# Fitting a nanobody to a LytTr domain

The target is a LytTr DNA-binding domain from Eubacteriales, possibly one part of a larger protein. The site lies mostly on its beta strands, where hydrophobic side chains sit among acidic and basic ones.

Target sequence: MKDEKYIPVICGKEAAKVKVSDVVMVMKDKRKLRIVTDKKEYDYYERMERVEPFLDSRFFCCLKGCYINMEKVVSMTDQMIYFDNGFKFGLGRQNFIRARQRYKLYLKKTEINEKKACNCKQNSI

The binder is a nanobody of 126 residues, which reaches the site with its loops CDR1, CDR2 and CDR3.

Starting sequence: EVQLLESGGGLVQAGDSLRLSCAASGRIFILGSMGWFRQAPGKEREFVAAIRFGTDKTYYADSVKGRFTISRDNAKNTVYLQMNSLKPEDTAIYYCAADSLLRFDEPLEEKDVDYWGQGTQVTVSS

Backbone model:
């Protein structure tokens, strides 16, 4: 059983807890940070550095200012990343090759961890 | 799948206003952007306006800026195009369009459209 982690999203007088396991992607676009989840997006003024500490080993920086949650990825083909909620995201060729290689490693780790009964995250070897 | 259904087209006089609607049904939570393209007789289909879900950022072709306004309701299923100060040059078939693409800050592009409506005719007489 994994501990639930939350990203605090604070925007003036508005506040929310965003469950990390629900996050599909975190994107920095100019001065705004976008957190995409299964149901909705949060778009607010914030630095990526404030959110990065909440992102765990499921997340991968697929290009500058963009983290994807590999647990939410169902496939990568033709320079396109397909997420389990039906969204997709396109990458340039070099970034796509790197992302797909990292996703293969993630899938390999996930198989090993499912075979070991573990109540915490572990590094893959 | 997603289905798009346009409504609100018709015949109006120059200077009039018209409001188009596009209702989305099906797996609507996968929509990234929705918008409008138009095609006049003998011309290529061109971008008119789009709205990005999640951020509600809007984009307009230069030819319609200041006259057209794209919006959506809070239910997130329907997108509207308010067309004011209509000109004969606005005569076209207007197509609702949508994609499932997560992108940085950029407008809906025709090459990325995943879902098209059937189109609705707008005719502006002088």
């Amino acid at each position: 059983m994994k501990d639930e982690k939350y990203i605090p999203v604070i925007c003036g007088k508005e506040a929310a807890k965003v469950k990390v396991s629900d996050v599909v992607m975190v994107m920095k676009d100019k001065r705004k940070l976008r957190i995409v989840t299964d149901k909705k997006e949060y778009d607010y003024y914030e630095r990526m550095e404030r959110v990065e500490p909440f992102l765990d080993s499921r997340f991968f920086c697929c290009l500058k200012g963009c983290y994807i949650n590999m647990e939410k990825v169902v496939s990568m083909t033709d320079q396109m990343i397909y997420f389990d909620n039906g969204f997709k995201f396109g990458l340039g060729r070099q970034n796509f090759i790197r992302a797909r290689q990292r996703y293969k490693l993630y899938l390999k780790k996930t198989e090993i961890n499912e075979k070991k009964a573990c109540n915490c995250k572990q590094n893959s070897i | 799948e997603v289905q798009l259904l346009e409504s609100g087209g018709g015949l109006v006089q120059a200077g009039d206003s018209l409001r188009l609607s596009c209702a989305a049904s099906g797996r609507i939570f996968i929509l990234g952007s929705m918008g409008w393209f138009r095609q006049a007789p003998g011309k290529e289909r061109e971008f008119v306006a789009a709205i990005r879900f999640g951020t509600d950022k809007t984009y307009y072709a230069d030819s319609v800026k200041g006259r057209f306004t794209i919006s959506r309701d809070n239910a997130k299923n329907t997108v509207y195009l308010q067309m004011n100060s209509l000109k004969p040059e606005d005569t076209a078939i207007y197509y609702c369009a949508a994609d499932s693409l997560l992108r940085f800050d950029e407008p809906l592009e025709e090459k990325d459209v995943d879902y098209w409506g059937q189109g609705t005719q707008v005719t502006v007489s002088s």

Residues are numbered sequentially along each chain, not by an antibody scheme. All structures and effects on binding described here are computed predictions, not laboratory measurements. Each variant is made from the best design so far and compared with it.

## CDR3 and its neighbours

The first variant combines F104Y and D105T in CDR3, and its predicted affinity is lower. In the starting design, Phe104 rests against the target's Met27, Asp29, Leu63 and Phe89, while Asp105 forms a salt bridge with target Lys30 despite lying near the like-charged Asp29. The variant cannot be placed reliably on the target, so its contacts are unknown. A hydroxyl in a largely hydrophobic spot could be costly, as could the lost charge.

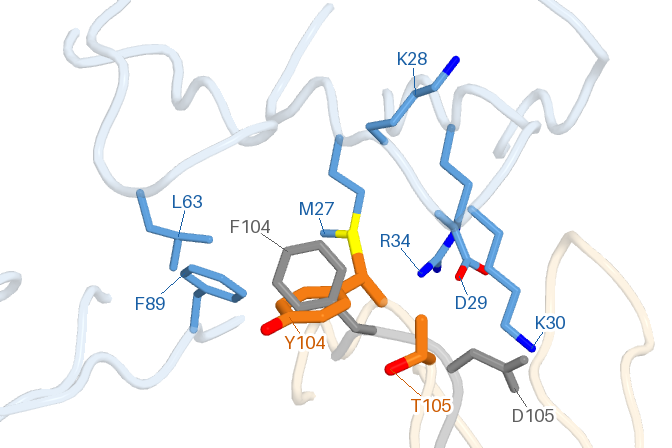
F104Y and D105T among target residues including Met27, Asp29, Lys30, Leu63 and Phe89, with old side chains in gray, new ones in orange and the target's in blue. These views use one predicted model apiece and draw its polar contacts as dashes; the text goes by what most predictions agree on, which may be fewer bonds.

Pairing F53H in CDR2 with D105H underperforms in silico. Phe53 only grazes target Glu41, and histidine at 105 gives up the negative charge that pairs with target Lys30. No dependable arrangement emerges, and either edit could be responsible.

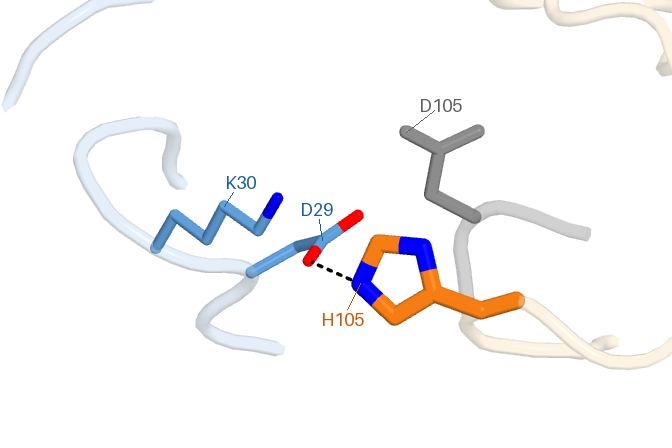
D105H beside the target's Asp29 and Lys30.

With L31V in CDR1 and R103H in CDR3, the design is inferior by the score. Leu31 starts in faint contact with target Phe87, and Arg103 hydrogen-bonds through its backbone to target Arg34. Histidine could in principle keep that bond, but the variant's placement is uncertain, and the old contacts do not explain the loss.

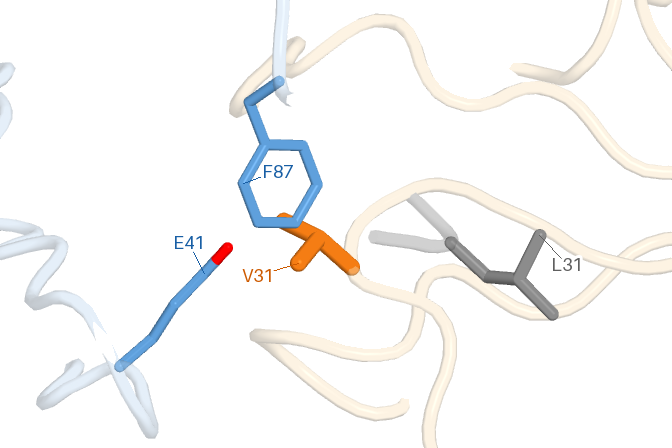
L31V laid onto the earlier design's pose, near target Glu41 and Phe87.

L31R together with D114N lowers predicted affinity. Asp114 in CDR3 forms a salt bridge with target Lys88, which neutral asparagine cannot reproduce, and arginine brings a charge to a position beside target Phe87. Either change might hurt, though there is no trustworthy model of the new complex to check.

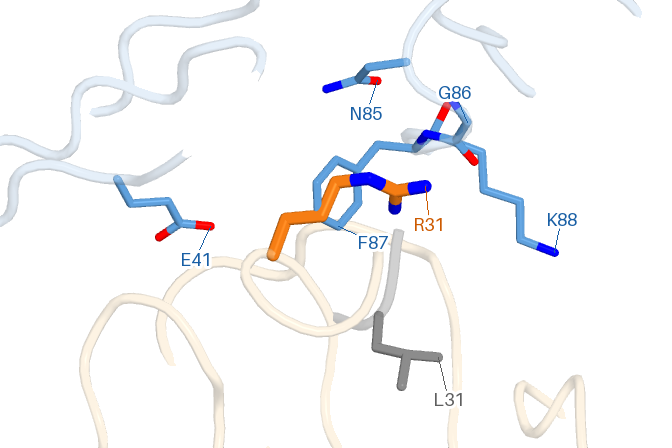
L31R overlaid on the earlier pose, with target Glu41, Asn85, Gly86, Phe87 and Lys88.

The CDR3 pair L101Y and F104I underperforms in silico. Leu101 lies against the target's Met80, Lys88 and Phe89, and Phe104 shares the contact with Phe89. The variant finds no convincing position. Both replacements are still largely hydrophobic, which suggests that shape matters for at least one of them.

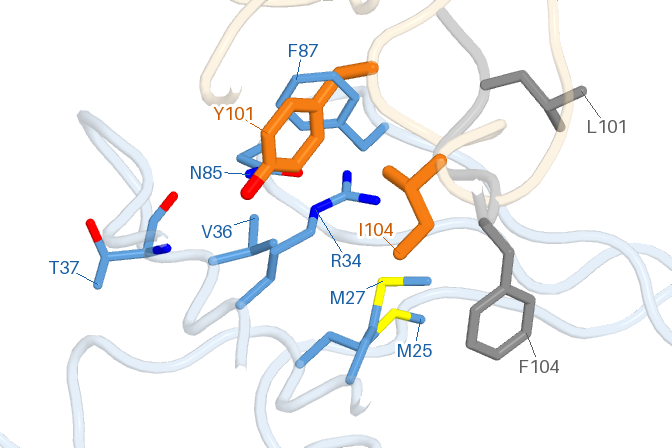
L101Y and F104I placed on the earlier pose, with target residues including Met25, Met27, Val36 and Phe87.

## The rim formed by CDR1 and CDR2

G54S, a single edit in CDR2, is inferior by the score. Gly54 just brushes target Glu41, and with serine the binder's position becomes uncertain. The loop may need glycine's backbone freedom, or may lack room for a side chain.

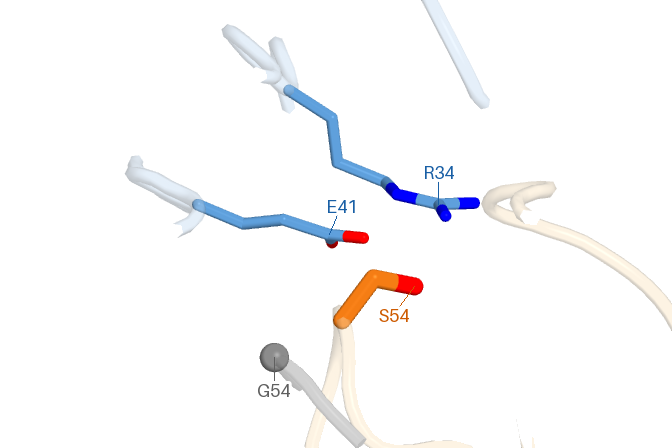
G54S superimposed on the earlier pose, near target Arg34 and Glu41.

For I30L in CDR1, predicted affinity is lower. Ile30 sits against target Gly86, while the leucine version has no reliable placement. The two side chains are isomers, so the position of the branch may matter to the fit or to the loop's shape.

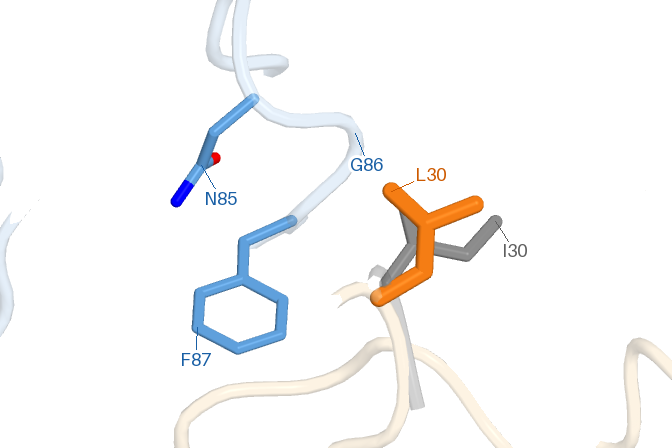
I30L beside the target's Asn85, Gly86 and Phe87.

G32A, also in CDR1, outperforms the starting design in silico by a wide margin and becomes the best design so far. Like the glycine before it, Ala32 only skims target Phe87. Elsewhere, binder Arg52 gains a salt bridge with target Asp29, and binder Asp105 settles against target Lys30. The local contact hardly accounts for so large a gain, but alanine may steady the loop by restricting its backbone.

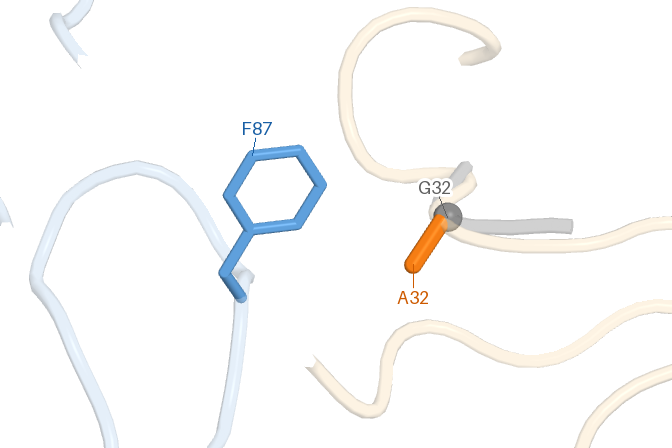
G32A next to target Phe87.

## The target's Glu41, Asp43 and Phe87

With Ala32 in place, T55N in CDR2 leaves predicted affinity about the same. Thr55 leans on the target's Arg34 and Asp43, whereas Asn55 lies against Glu41 and hydrogen-bonds to Asp43. Binder Gly54 gains a backbone hydrogen bond with Glu41, and Ala32 closes up on target Phe87. However, the Arg52 bridge and Asp105 packing that arrived with G32A disappear. The changes seem to cancel, and the edit is not kept here.

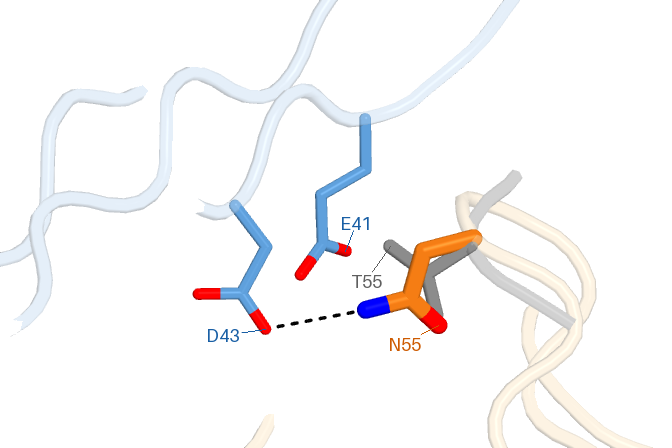
T55N with target Glu41 and Asp43, the old binder laid onto the new pose.

R27S in CDR1 plus S100Q in CDR3 is roughly level by the score. Position 27 loses a marginal contact with target Asn85. Gln100 keeps serine's backbone hydrogen bond with target Lys88 and trades packing against target Phe87 for packing against Lys88 and a hydrogen bond to the backbone of target Gly86. The preserved backbone pairing may be why the swap is tolerated. Neither edit is carried forward.

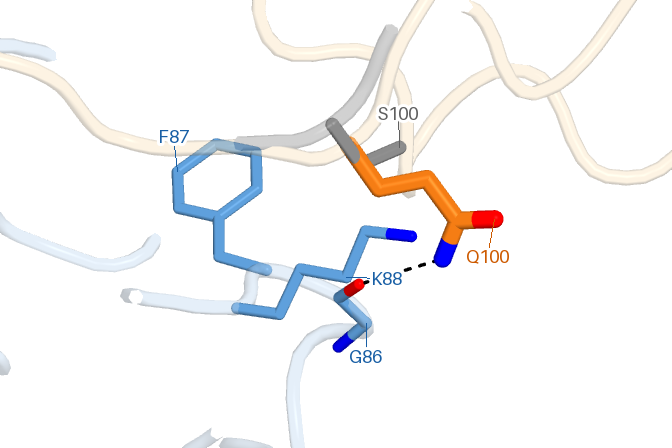
S100Q alongside the target's Gly86, Phe87 and Lys88.

On its own, L31S underperforms in silico. Where leucine scarcely reaches target Phe87, serine sits against it and hydrogen-bonds to target Glu41. Binder Arg27 and Ile30 also gain contacts, while Arg52 loses its bridge to target Asp29. The added contacts do not explain the result. The lost bridge may matter, or CDR1 may prefer a larger hydrophobic residue here.

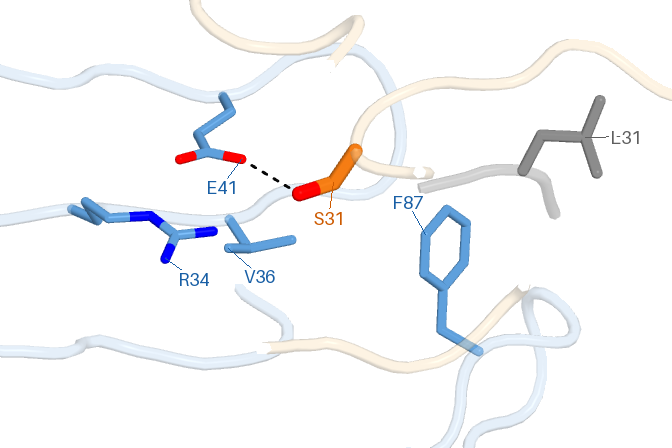
L31S with target Arg34, Val36, Glu41 and Phe87, the old binder overlaid on the new pose.

Introducing F53D and T55D into CDR2 gives lower predicted affinity. Asp53 replaces a light touch on target Glu41 with a nearby negative charge. Asp55 lies against target Asp43, another acid, without threonine's packing against target Arg34. Repulsion is the likely cause, although the share of each edit is unknown.

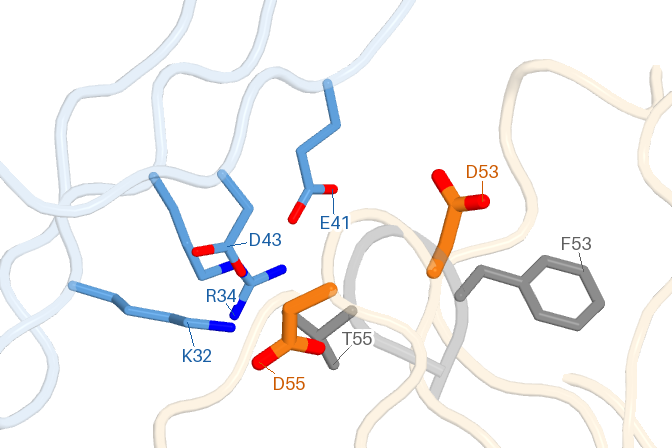
F53D and T55D with the target's Lys32, Arg34, Glu41 and Asp43.

F29N in CDR1 combined with T55N is superior by the score, and both edits join Ala32 in the best design so far. Position 29 remains at the fringe of the target's Asn85 and Phe87. Asn55 exchanges threonine's packing for hydrogen bonds to target Glu41 and Asp43. Binder Gly54 again bonds to the Glu41 backbone and Ala32 meets Phe87, while binder Arg52 and Asp105 lose their salt bridges. Since T55N alone makes little difference, the gain appears to need F29N, by itself or in combination, though the contacts at 29 do not show why.

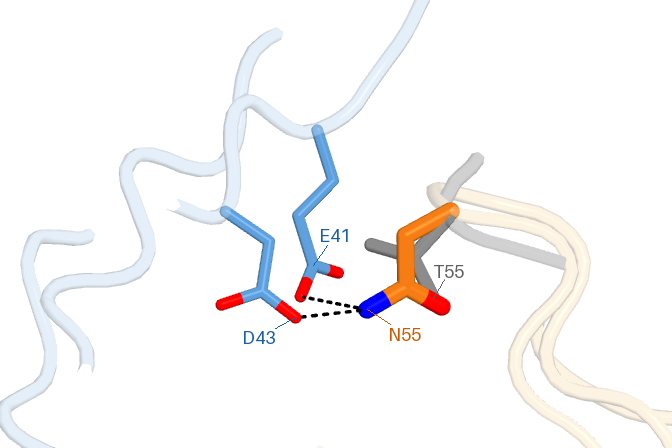
T55N near target Glu41 and Asp43, the old binder superimposed on the new pose.

## CDR2 opposite the charged patch

With G54Y and S100D, predicted affinity is far lower. Gly54 and Ser100 make backbone hydrogen bonds with target Glu41 and Lys88 respectively, and the variant has no credible placement. A need for glycine at 54 would fit both this result and G54S, but the new charge at 100 could also contribute.

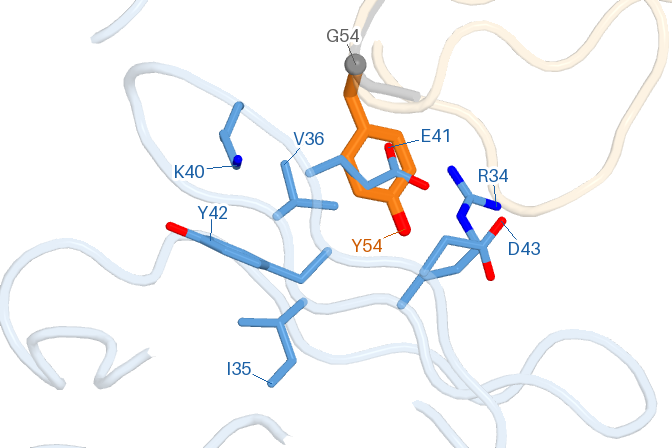
G54Y laid onto the earlier pose, among target residues including Arg34, Val36, Glu41 and Asp43.

R52G in CDR2 performs about as well in silico as the best design so far and is not adopted. Arg52 presses against target Arg34, close to a like charge, whereas glycine makes no lasting contact. Losing the packing may be offset by relieving the repulsion. Nearby contacts shift too, with binder Ile30 moving from target Gly86 to Asn85 and binder Gly54 losing its backbone bond.

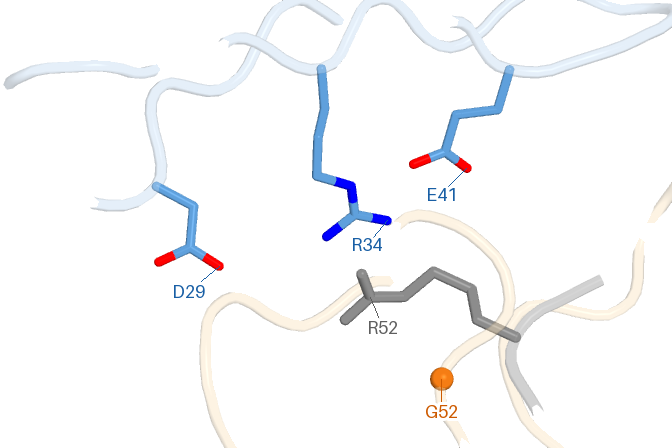
R52G with the target's Asp29, Arg34 and Glu41.

L31M with N55G gives higher predicted affinity, and both edits are carried forward. Met31 touches target Phe87 as lightly as leucine does, and Gly55 gives up the hydrogen bonds to target Glu41 and Asp43. Binder Arg52 now forms salt bridges with those same acids, while Ile30 shifts from target Gly86 to Phe87. Removing the side chain at 55 may give the arginine access, but neither edit is tested alone.

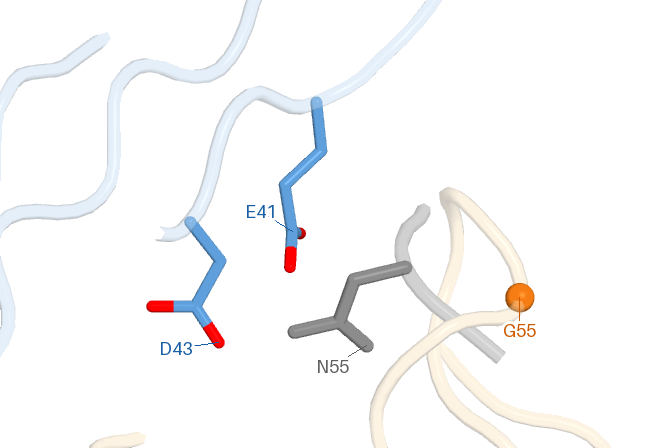
N55G beside target Glu41 and Asp43.

The variant carrying I30Q and R52N is far inferior by the score. Gln30 retains the contact with target Phe87, but Asn52 only grazes target Glu41 and cannot replace arginine's salt bridges. Binder Asp56 also ends up near the like charges of target Glu41 and Asp43. Arg52 plausibly matters much more once it pairs with these acids, which it does not yet do when R52G is tried. A cost from I30Q remains possible.

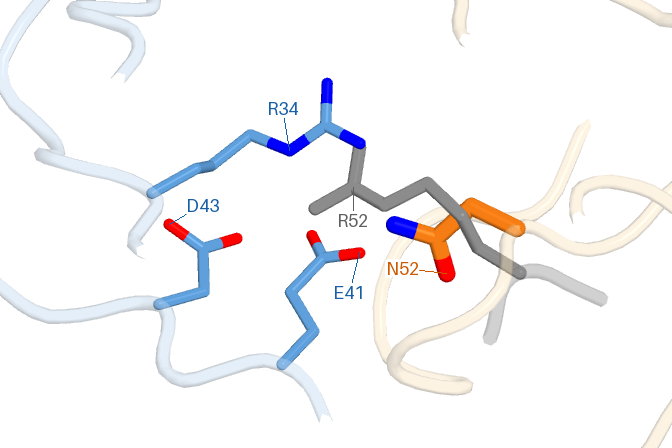
R52N facing the target's Arg34, Glu41 and Asp43.

## The whole interface

The best design overall carries F29N, L31M, G32A and T55G relative to the start. Its predicted affinity is far higher than the starting design's, and its interface is modelled with moderate confidence.

Final sequence: EVQLLESGGGLVQAGDSLRLSCAASGRINIMASMGWFRQAPGKEREFVAAIRFGGDKTYYADSVKGRFTISRDNAKNTVYLQMNSLKPEDTAIYYCAADSLLRFDEPLEEKDVDYWGQGTQVTVSS

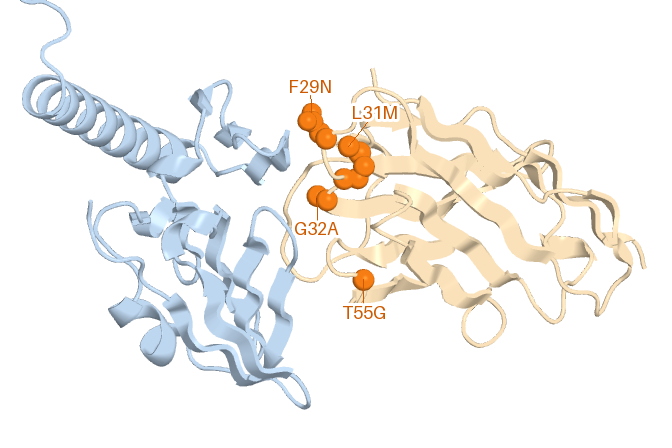
The final complex, with the target in pale blue, the binder in pale orange and the side chains that differ from the start as orange spheres.

The predictions favor a binder that covers the target's hydrophobic strands with CDR3. Leu101 meets target Met80 and Phe89, Leu102 lies among target Met25, Val36, Phe83, Phe87 and Phe89, and Phe104 reaches target Met27 and Leu63. Backbone hydrogen bonds from Ser100 and Leu102 hold the loop to target Lys88, which also pairs with the binder's acidic Asp114. The evidence for these side chains comes from contacts and paired edits, so their individual worth is uncertain.

In CDR1, the predictions favor alanine over glycine at 32, isoleucine at 30 and a sizeable hydrophobic residue at 31, all near target Phe87. Asparagine at 29 is favored in the combination tried. In CDR2, they favor keeping Phe53 against the target's Lys39, Lys40 and Phe87, with glycine at 54 and an arginine at 52 that can reach target Glu41 and Asp43, as it does with Met31 and Gly55 present.

They disfavor acids facing that acidic pair, a side chain at 54, and combinations that replace Phe104 or remove Arg52 once its salt bridges to Glu41 and Asp43 have formed.